The target is PhnB protein from Alphaproteobacteria: MKANTYIFFDSNCREAFAFYEKLGIGTVQDIITNKDAPPGQQYDPARADNVMHASLKIGDVLVMASDMPKDWYKKPEGYNIHLTAPNVTEAERLFAALSEGGEVQMPLEKTFWAERFGACVDRFNIPWMVSVDPAPAE

The starting design is a 67-residue minibinder: GDDDDADDDDEEDKILKKMYFQLMFGLHFLADLLRQSDDDDERRELRRLIREIIALMNAVENAYDNR

Co-folded model of the target and the binder:
Amino acid sequence: MKANTYIFFDSNCREAFAFYEKLGIGTVQDIITNKDAPPGQQYDPARADNVMHASLKIGDVLVMASDMPKDWYKKPEGYNIHLTAPNVTEAERLFAALSEGGEVQMPLEKTFWAERFGACVDRFNIPWMVSVDPAPAE
Amino acid sequence: GDDDDADDDDEEDKILKKMYFQLMFGLHFLADLLRQSDDDDERRELRRLIREIIALMNAVENAYDNR
């Protein structure tokens, strides 16, 4: 049995996936756009680069996505993508970058169960949790 | 009169959206198969089918724009 996340973007999937890849969150595996149709097939030139299918590999998990055409897009709610960062420096870097232009829901801070935990919605409307596991006992 | 009414547009929008989602999930399924395939003939056929689905999705978008 295998499960994957499928998420929708408001005409900005390519920009979002490039941003996540630049941050080191994951690696873009494929992108299929409206202009990848057979030769001679018509499509709206303003949508030539609109993403019909894309995938981003985050560790062992494949995240699939596409741009939702027209007014069919709805802002996604009630879920999060959770990242366990390897250390505090990386968590702070990732959280600052993801929250820029978006909304901080919980500031990235130490809790009783994690060295860091925070939650934000990024500027592409994707909700993230970022955490760092507790430091090993001395 | 002789013009289409708003109720016909609403039903057409539902049909077009359903068609688009079905094609989109089909595209995902074929892309996943292509990613896993190491057979040249299978890969060629999968690429052909992927291009045909893209063409159909473009046609659905064009129909929606011209409703």
């Amino acid at each position: 049995m295998k499960a994957n996340t499928y998420i929708f973007f408001d005409s900005n999937c390519r920009e979002a996936f490039a941003f996540y890849e630049k941050l080191g969150i994951g690696t873009v595996q494929d992108i299929i756009t409206n202009k990848d149709a057979p030769p001679g097939q018509q499509y709206d030139p303003a949508r030539a680069d609109n993403v019909m299918h894309a995938s981003l590999k985050i560790g062992d998990v494949l995240v699939m996505a596409s741009d939702m055409p027209k007014d069919w897009y709805k802002k996604p709610e009630g879920y999060n993508i959770h990242l366990t960062a390897p250390n505090v420096t990386e968590a702070e870097r990732l959280f600052a970058a993801l929250s820029e232009g978006g909304e901080v829901q919980m500031p990235l801070e130490k809790t009783f169960w994690a060295e860091r935990f925070g939650a934000c919605v990024d500027r592409f409307n994707i909700p993230w949790m970022v955490s760092v596991d507790p430091a090993p006992a001395e | 009169g002789d013009d289409d009414d708003a109720d016909d547009d609403d039903e057409e929008d539902k049909i077009l959206k359903k068609m688009y989602f079905q094609l989109m999930f089909g595209l995902h399924f074929l892309a996943d198969l292509l990613r896993q395939s190491d057979d040249d003939d299978e890969r060629r056929e999968l690429r052909r089918l992927i291009r045909e689905i893209i063409a159909l999705m473009n046609a659905v978008e064009n129909a929606y724009d011209n409703r």

The binder meets the site with two helices. The first lies across the target's strand residues Y6, F8, I32, M52 and H53 and extends to P69 and W72. The second runs along the target's N34 and D36 and a loop carrying A37, P38, Q41, Y43 and R47.

All structures here are models, and whether a substitution strengthens, weakens or maintains binding is computed rather than measured. Each variant is built on and compared with the working design, the best one so far.

## Positions 54 and 58

What does I54V+N58I do to the second helix? It is expected to enhance affinity and becomes the working design. The shorter valine gives up the target's I32 and N34 but still touches D36, A37 and M52. At 58, isoleucine trades hydrogen bonds to the target's N34 for wider packing, adding Q41 and M52 to N34 and Y43. This patch may suit a nonpolar side chain, though neither substitution is tested alone.

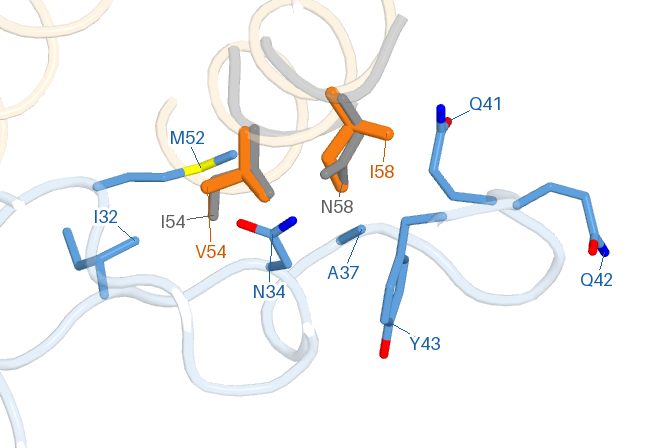
I54V+N58I near the target's N34, Q41, Y43 and M52, with old side chains gray, new ones orange and target residues blue. The close-ups each come from a single predicted structure, whose polar contacts are dashed; a bond that most other predictions lack is treated as absent in the text.

## Positions 27 and 50

How does L27F+I50L fare? It is predicted to bind more weakly. The binder's L27 rests against the target's I32, M52 and H53, whereas phenylalanine misses M52. Leucine at 50 also loses isoleucine's contact with I32. Both replacements are hydrophobic, so shape is the likelier problem.

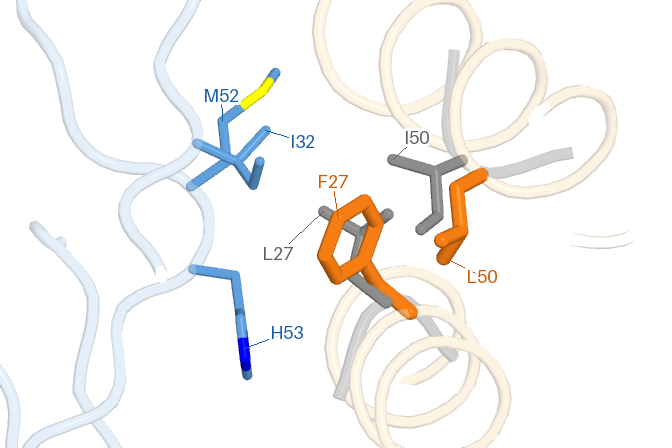
L27F+I50L beside the target's I32, M52 and H53.

## Positions 27, 28 and 55

What about L27W+H28T+A55H? This combination is expected to reduce affinity. The model cannot place the binder reliably, so there are no new contacts to read. Tryptophan might crowd the target's I32, M52 and H53, or histidine its P38, but the threonine could also contribute.

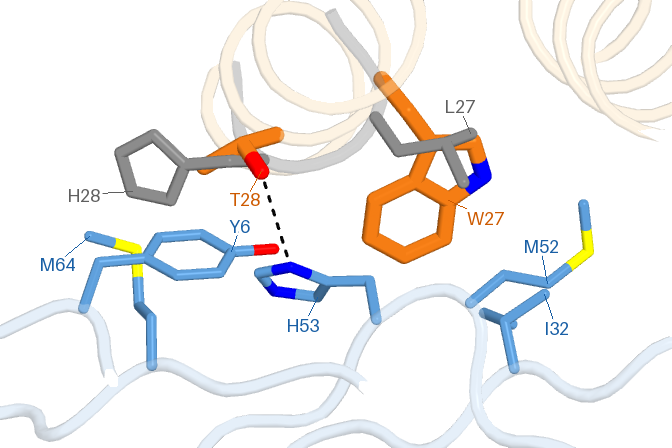
L27W and H28T with the target's Y6, I32, M52, H53 and M64.

## Position 28

What happens with H28A alone? The variant is predicted to bind more tightly and is carried forward. Histidine touches the target's H53 and M64, while alanine reaches only H53. Lost contact does not itself explain a gain. Perhaps a bulky polar ring is costly to bury here, and alanine also favors a helix.

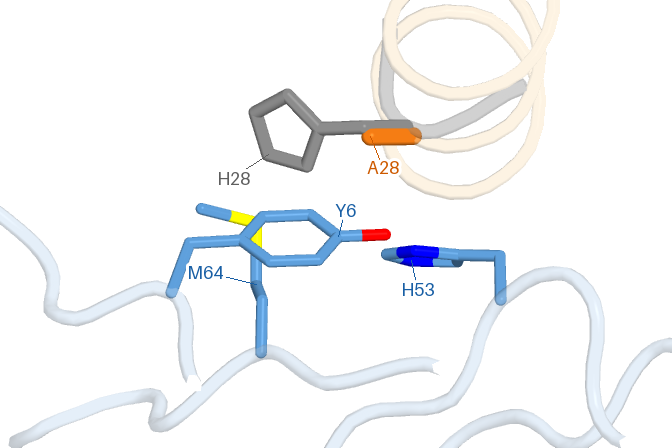
H28A opposite the target's Y6, H53 and M64.

## Positions 16 and 54

Does L16F+V54L make a difference? Predicted affinity is about the same, so the working design stands. Phenylalanine leans on the target's W72 just as leucine does. At 54, leucine picks up the target's I32 and lets go of N34, while the binder's I50 loses I32. Packing seems to be redistributed with no net benefit.

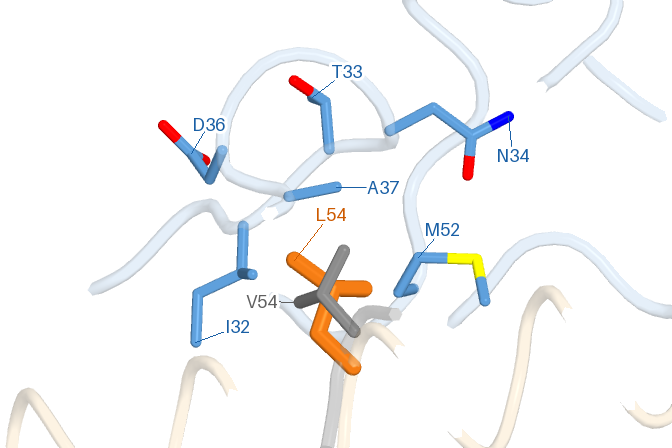
V54L among the target's I32, N34, D36, A37 and M52.

## Position 64

What is the effect of Y64F? It is expected to leave affinity essentially unchanged and is not kept. Removing the hydroxyl removes a hydrogen bond to the target's D71, but the ring still lies against D71 and W72. The ring therefore appears to be the more useful part of this tyrosine.

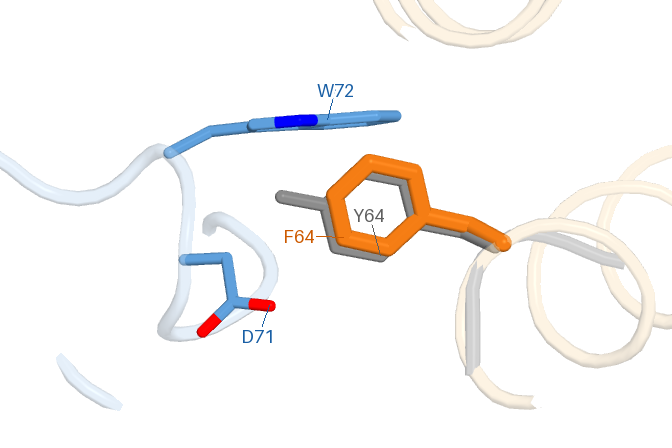
Y64F next to the target's D71 and W72.

## Position 54

How does the interface respond to V54F? The variant is predicted to bind much more weakly. Phenylalanine retains valine's partners and adds the target's I32, T33 and P38, but the binder's I50 and A55 lose their own contacts with I32 and P38. A space that accepts valine, isoleucine or leucine is probably too tight for a rigid ring. Touching more residues need not mean fitting better.

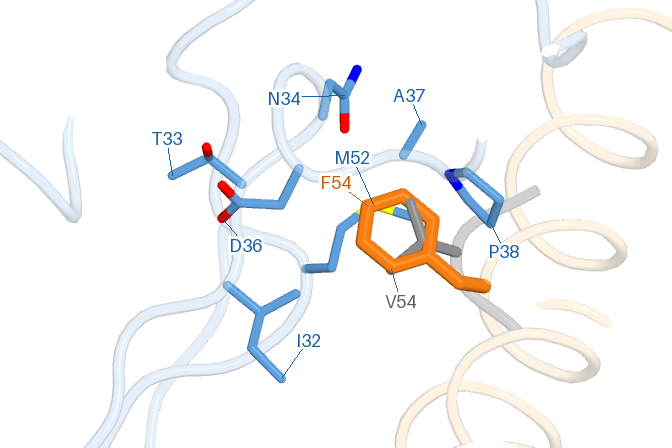
V54F with the target's I32, T33, N34, D36, A37, P38 and M52.

## Positions 27 and 58

Where does L27M+I58F lead? It is expected to reduce affinity sharply. Methionine holds on to the target's I32 and M52 but loses H53. Phenylalanine at 58 stays with the target's Y43 and exchanges N34 for Q42, suggesting that the ring cannot sit where isoleucine does. Either substitution could be responsible.

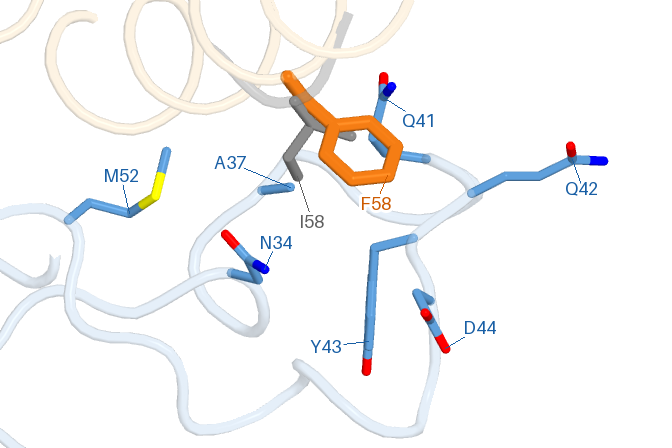
I58F near the target's N34, Q41, Q42 and Y43.

## Positions 26 and 59

What comes of G26L+A59D? Binding is predicted to be tighter, and both substitutions join the working design. Alanine at 59 has no lasting contact, whereas aspartate hydrogen-bonds to the target's Q41, whose amide is a natural partner for a carboxylate. Position 26 stays off the target, but replacing glycine with leucine may steady the first helix. Both effects could matter.

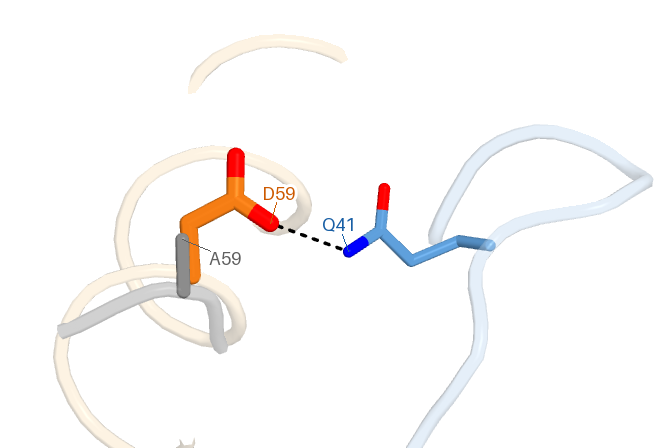
A59D beside the target's Q41.

## Position 25

Does F25M alter binding? No real change is predicted, and phenylalanine stays. Both side chains rest against the target's Y6, so a flexible nonpolar chain appears to serve as well as an aromatic ring here.

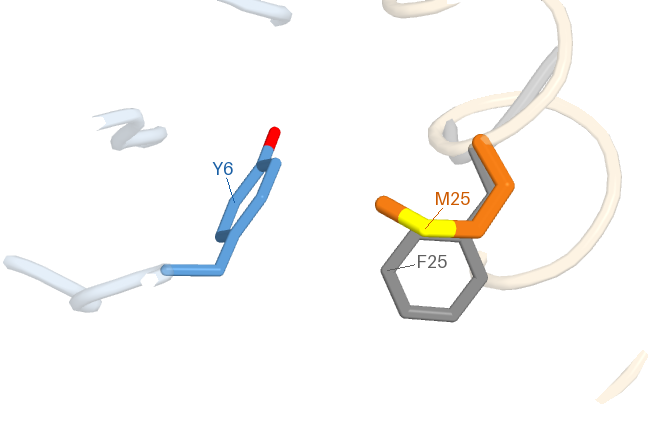
F25M beside the target's Y6.

## Positions 15, 36 and 55

What does I15M+Q36N+A55G bring? It is expected to enhance affinity, and all three are carried forward. Binder positions 15 and 36 make no consistent contact before or after. Alanine at 55 touches the target's P38 and Q41, while glycine instead hydrogen-bonds to Q41 through its backbone. The binder's R51 also gains the target's A37, although its E61 loses hydrogen bonds to N34 and N50. Dropping the methyl group may let the loop approach more closely, but glycine is not tested alone.

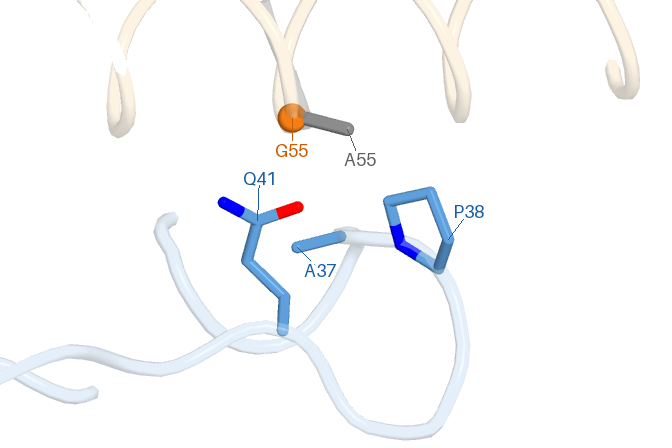
A55G with the target's A37, P38 and Q41.

## Position 7

Does D7A matter? Predicted affinity holds level, and the substitution is left out. It removes a negative charge near the binder's N-terminus, where neither side chain engages the target.

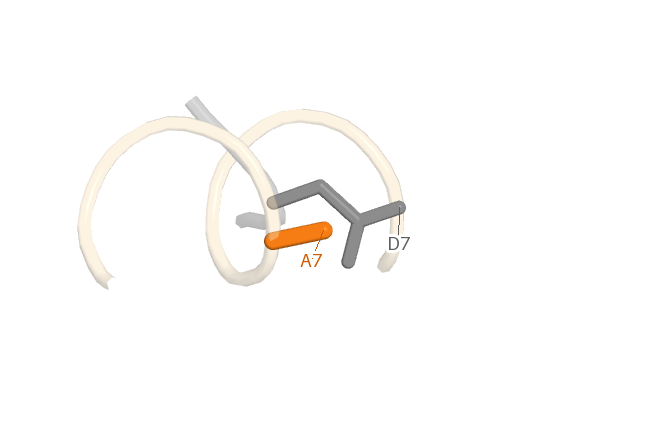
D7A, with no target residue close enough to draw.

## Positions 6 and 18

And A6P+K18R? This variant is predicted to bind about as tightly as the working design and is not adopted. Neither position has a regular partner on the target. Proline can disrupt a helix, but is probably tolerated this near the start of the chain, and arginine preserves lysine's charge.

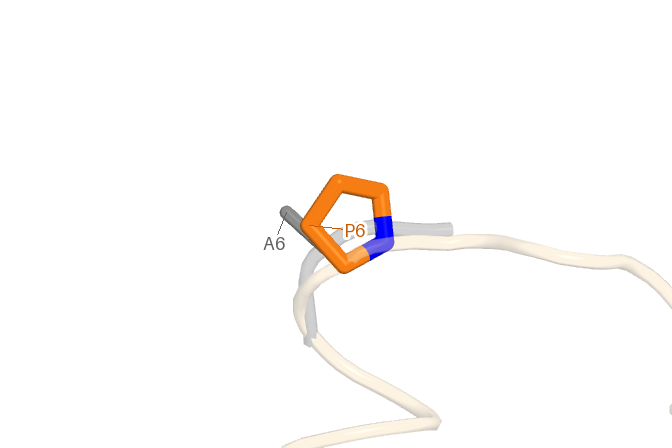
A6P, with no target residue in range.

## Positions 10 and 62

What follows from D10E+N62Q? Affinity is expected to stay much the same, so neither is kept. Each substitution lengthens a side chain while preserving its functional group. Position 10 remains off the target, and glutamine at 62 reproduces asparagine's hydrogen bond to the backbone of the target's Q42.

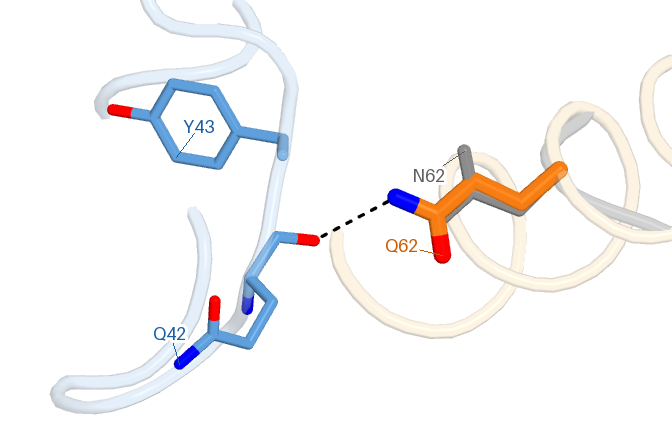
N62Q near the target's Q42 and Y43.

## Positions 10, 57 and 61

How does D10E+M57R+E61A compare? It is predicted to bind more weakly. Arginine at 57 stays against the target's M52 and adds a hydrogen bond to its backbone, but alanine at 61 forfeits the salt bridge to the target's R47. The binder's L27 also slips from I32 and H53. Since D10E makes no contact and appears harmless in the previous variant, the likely costs are the missing salt bridge, a new charge in a nonpolar patch, or both.

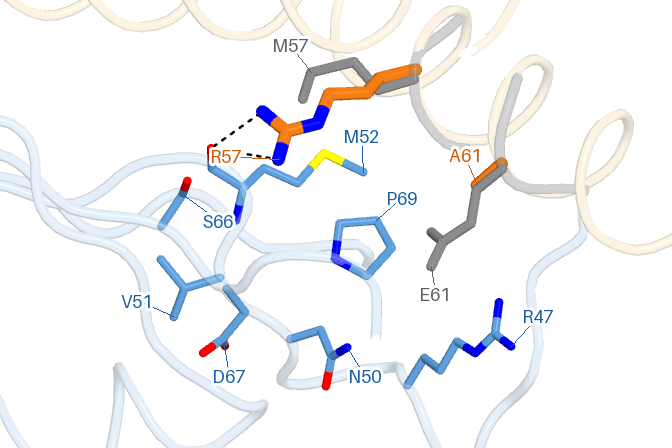
M57R+E61A with the target's R47, N50, M52 and D67.

## Position 20

What does Y20Q do? It is expected to reduce affinity. Tyrosine spans the target's P69 and W72, while glutamine retains only W72. Aromatic rings stack well against proline, and a slimmer, polar side chain probably cannot cover the same surface.

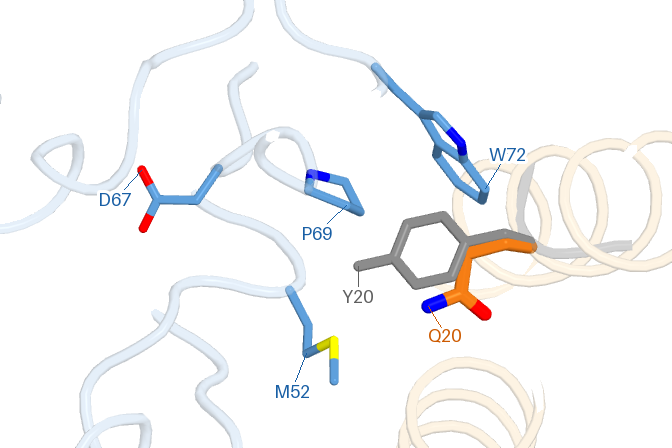
Y20Q near the target's P69 and W72.

## Position 62

What about N62Q by itself? Binding is predicted to be essentially unchanged, and asparagine remains. The hydrogen bond to the backbone of the target's Q42 persists, suggesting that an amide of either length can reach it.

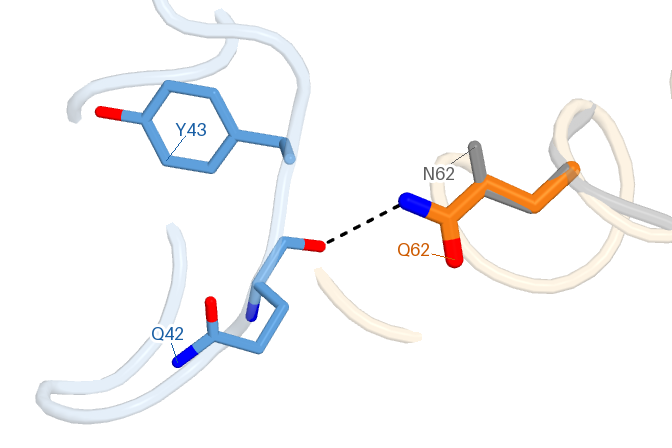
N62Q beside the target's Q42 and Y43.

## Positions 33 and 56

Does L33Q+L56A shift the balance? It is expected to have little effect on affinity and is not taken up. Neither leucine has a stable contact with the target, nor does either replacement, which probably explains the tolerance.

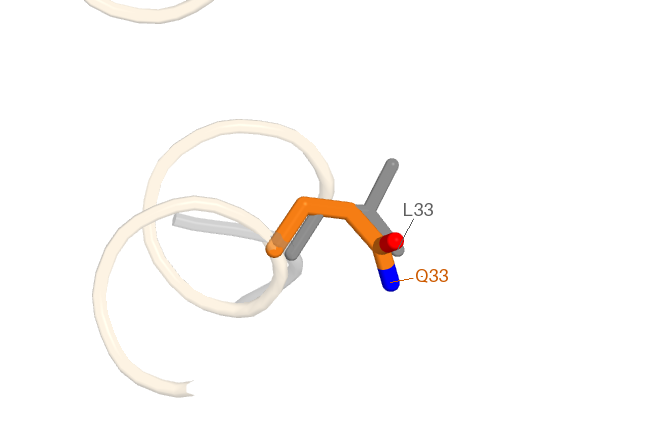
L33Q, with no target residue near enough to show.

## Positions 12 and 14

What is the result of E12L+K14A? Predicted affinity is again about level, and the working design stands. The pair removes a negative and a positive charge from the first helix, at positions that stay clear of the target before and after.

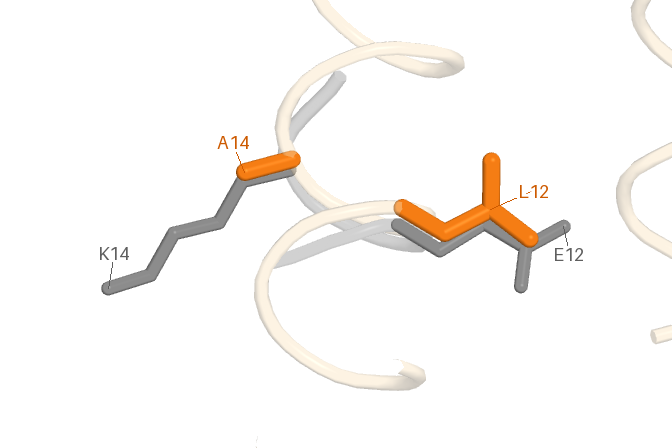
E12L+K14A, with no target residue close enough to draw.

## The resulting design

The best design overall carries I15M+G26L+H28A+Q36N+I54V+A55G+N58I+A59D. It is predicted to bind much more tightly than the starting design, and its interface is modelled with confidence.

Its sequence is: GDDDDADDDDEEDKMLKKMYFQLMFLLAFLADLLRNSDDDDERRELRRLIREIVGLMIDVENAYDNR

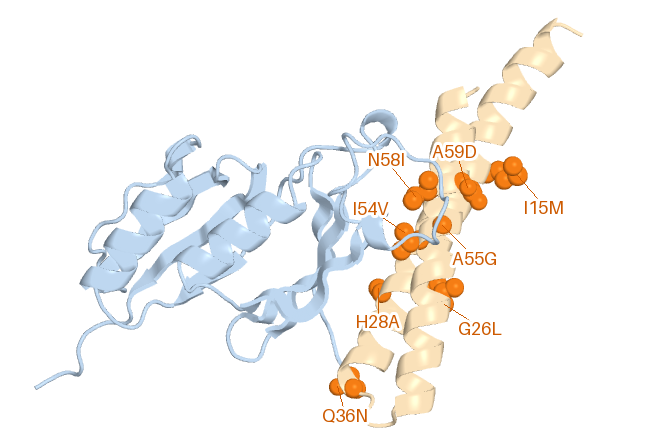
The whole final complex, with the target pale blue, the binder pale orange and side chains that differ from the start as orange spheres.

## What this target wants

On the binder's first helix, the predictions favor a nonpolar face with side chains of well-matched size. Y20 covers the target's P69 and W72 better than glutamine does. F21 meets the target's M68, M24 meets Y6 and F8, and either phenylalanine or methionine at 25 serves against Y6. Alanine is preferred to histidine at 28, opposite the target's H53. Leucine is the safest choice at 27, against the target's I32, M52 and H53, although its alternatives appear only alongside other substitutions.

On the second helix, they favor aliphatic side chains around the target's I32, A37, Y43 and M52, supplied by the binder's I50, V54, M57 and I58. Glycine at 55 sits well by the target's loop, and either tyrosine or phenylalanine at 64 suits W72. Polar partners border this core: the binder's D59 with Q41, an amide at 62 with the Q42 backbone, E61 with R47, and R35 on the first helix with D30.

Above all, the predictions argue against phenylalanine at 54. With less certainty, because these come from combined substitutions, they also discourage rings at 27, 55 and 58 and the pairing of M57R with E61A. Changes confined to positions away from the interface offer little predicted gain.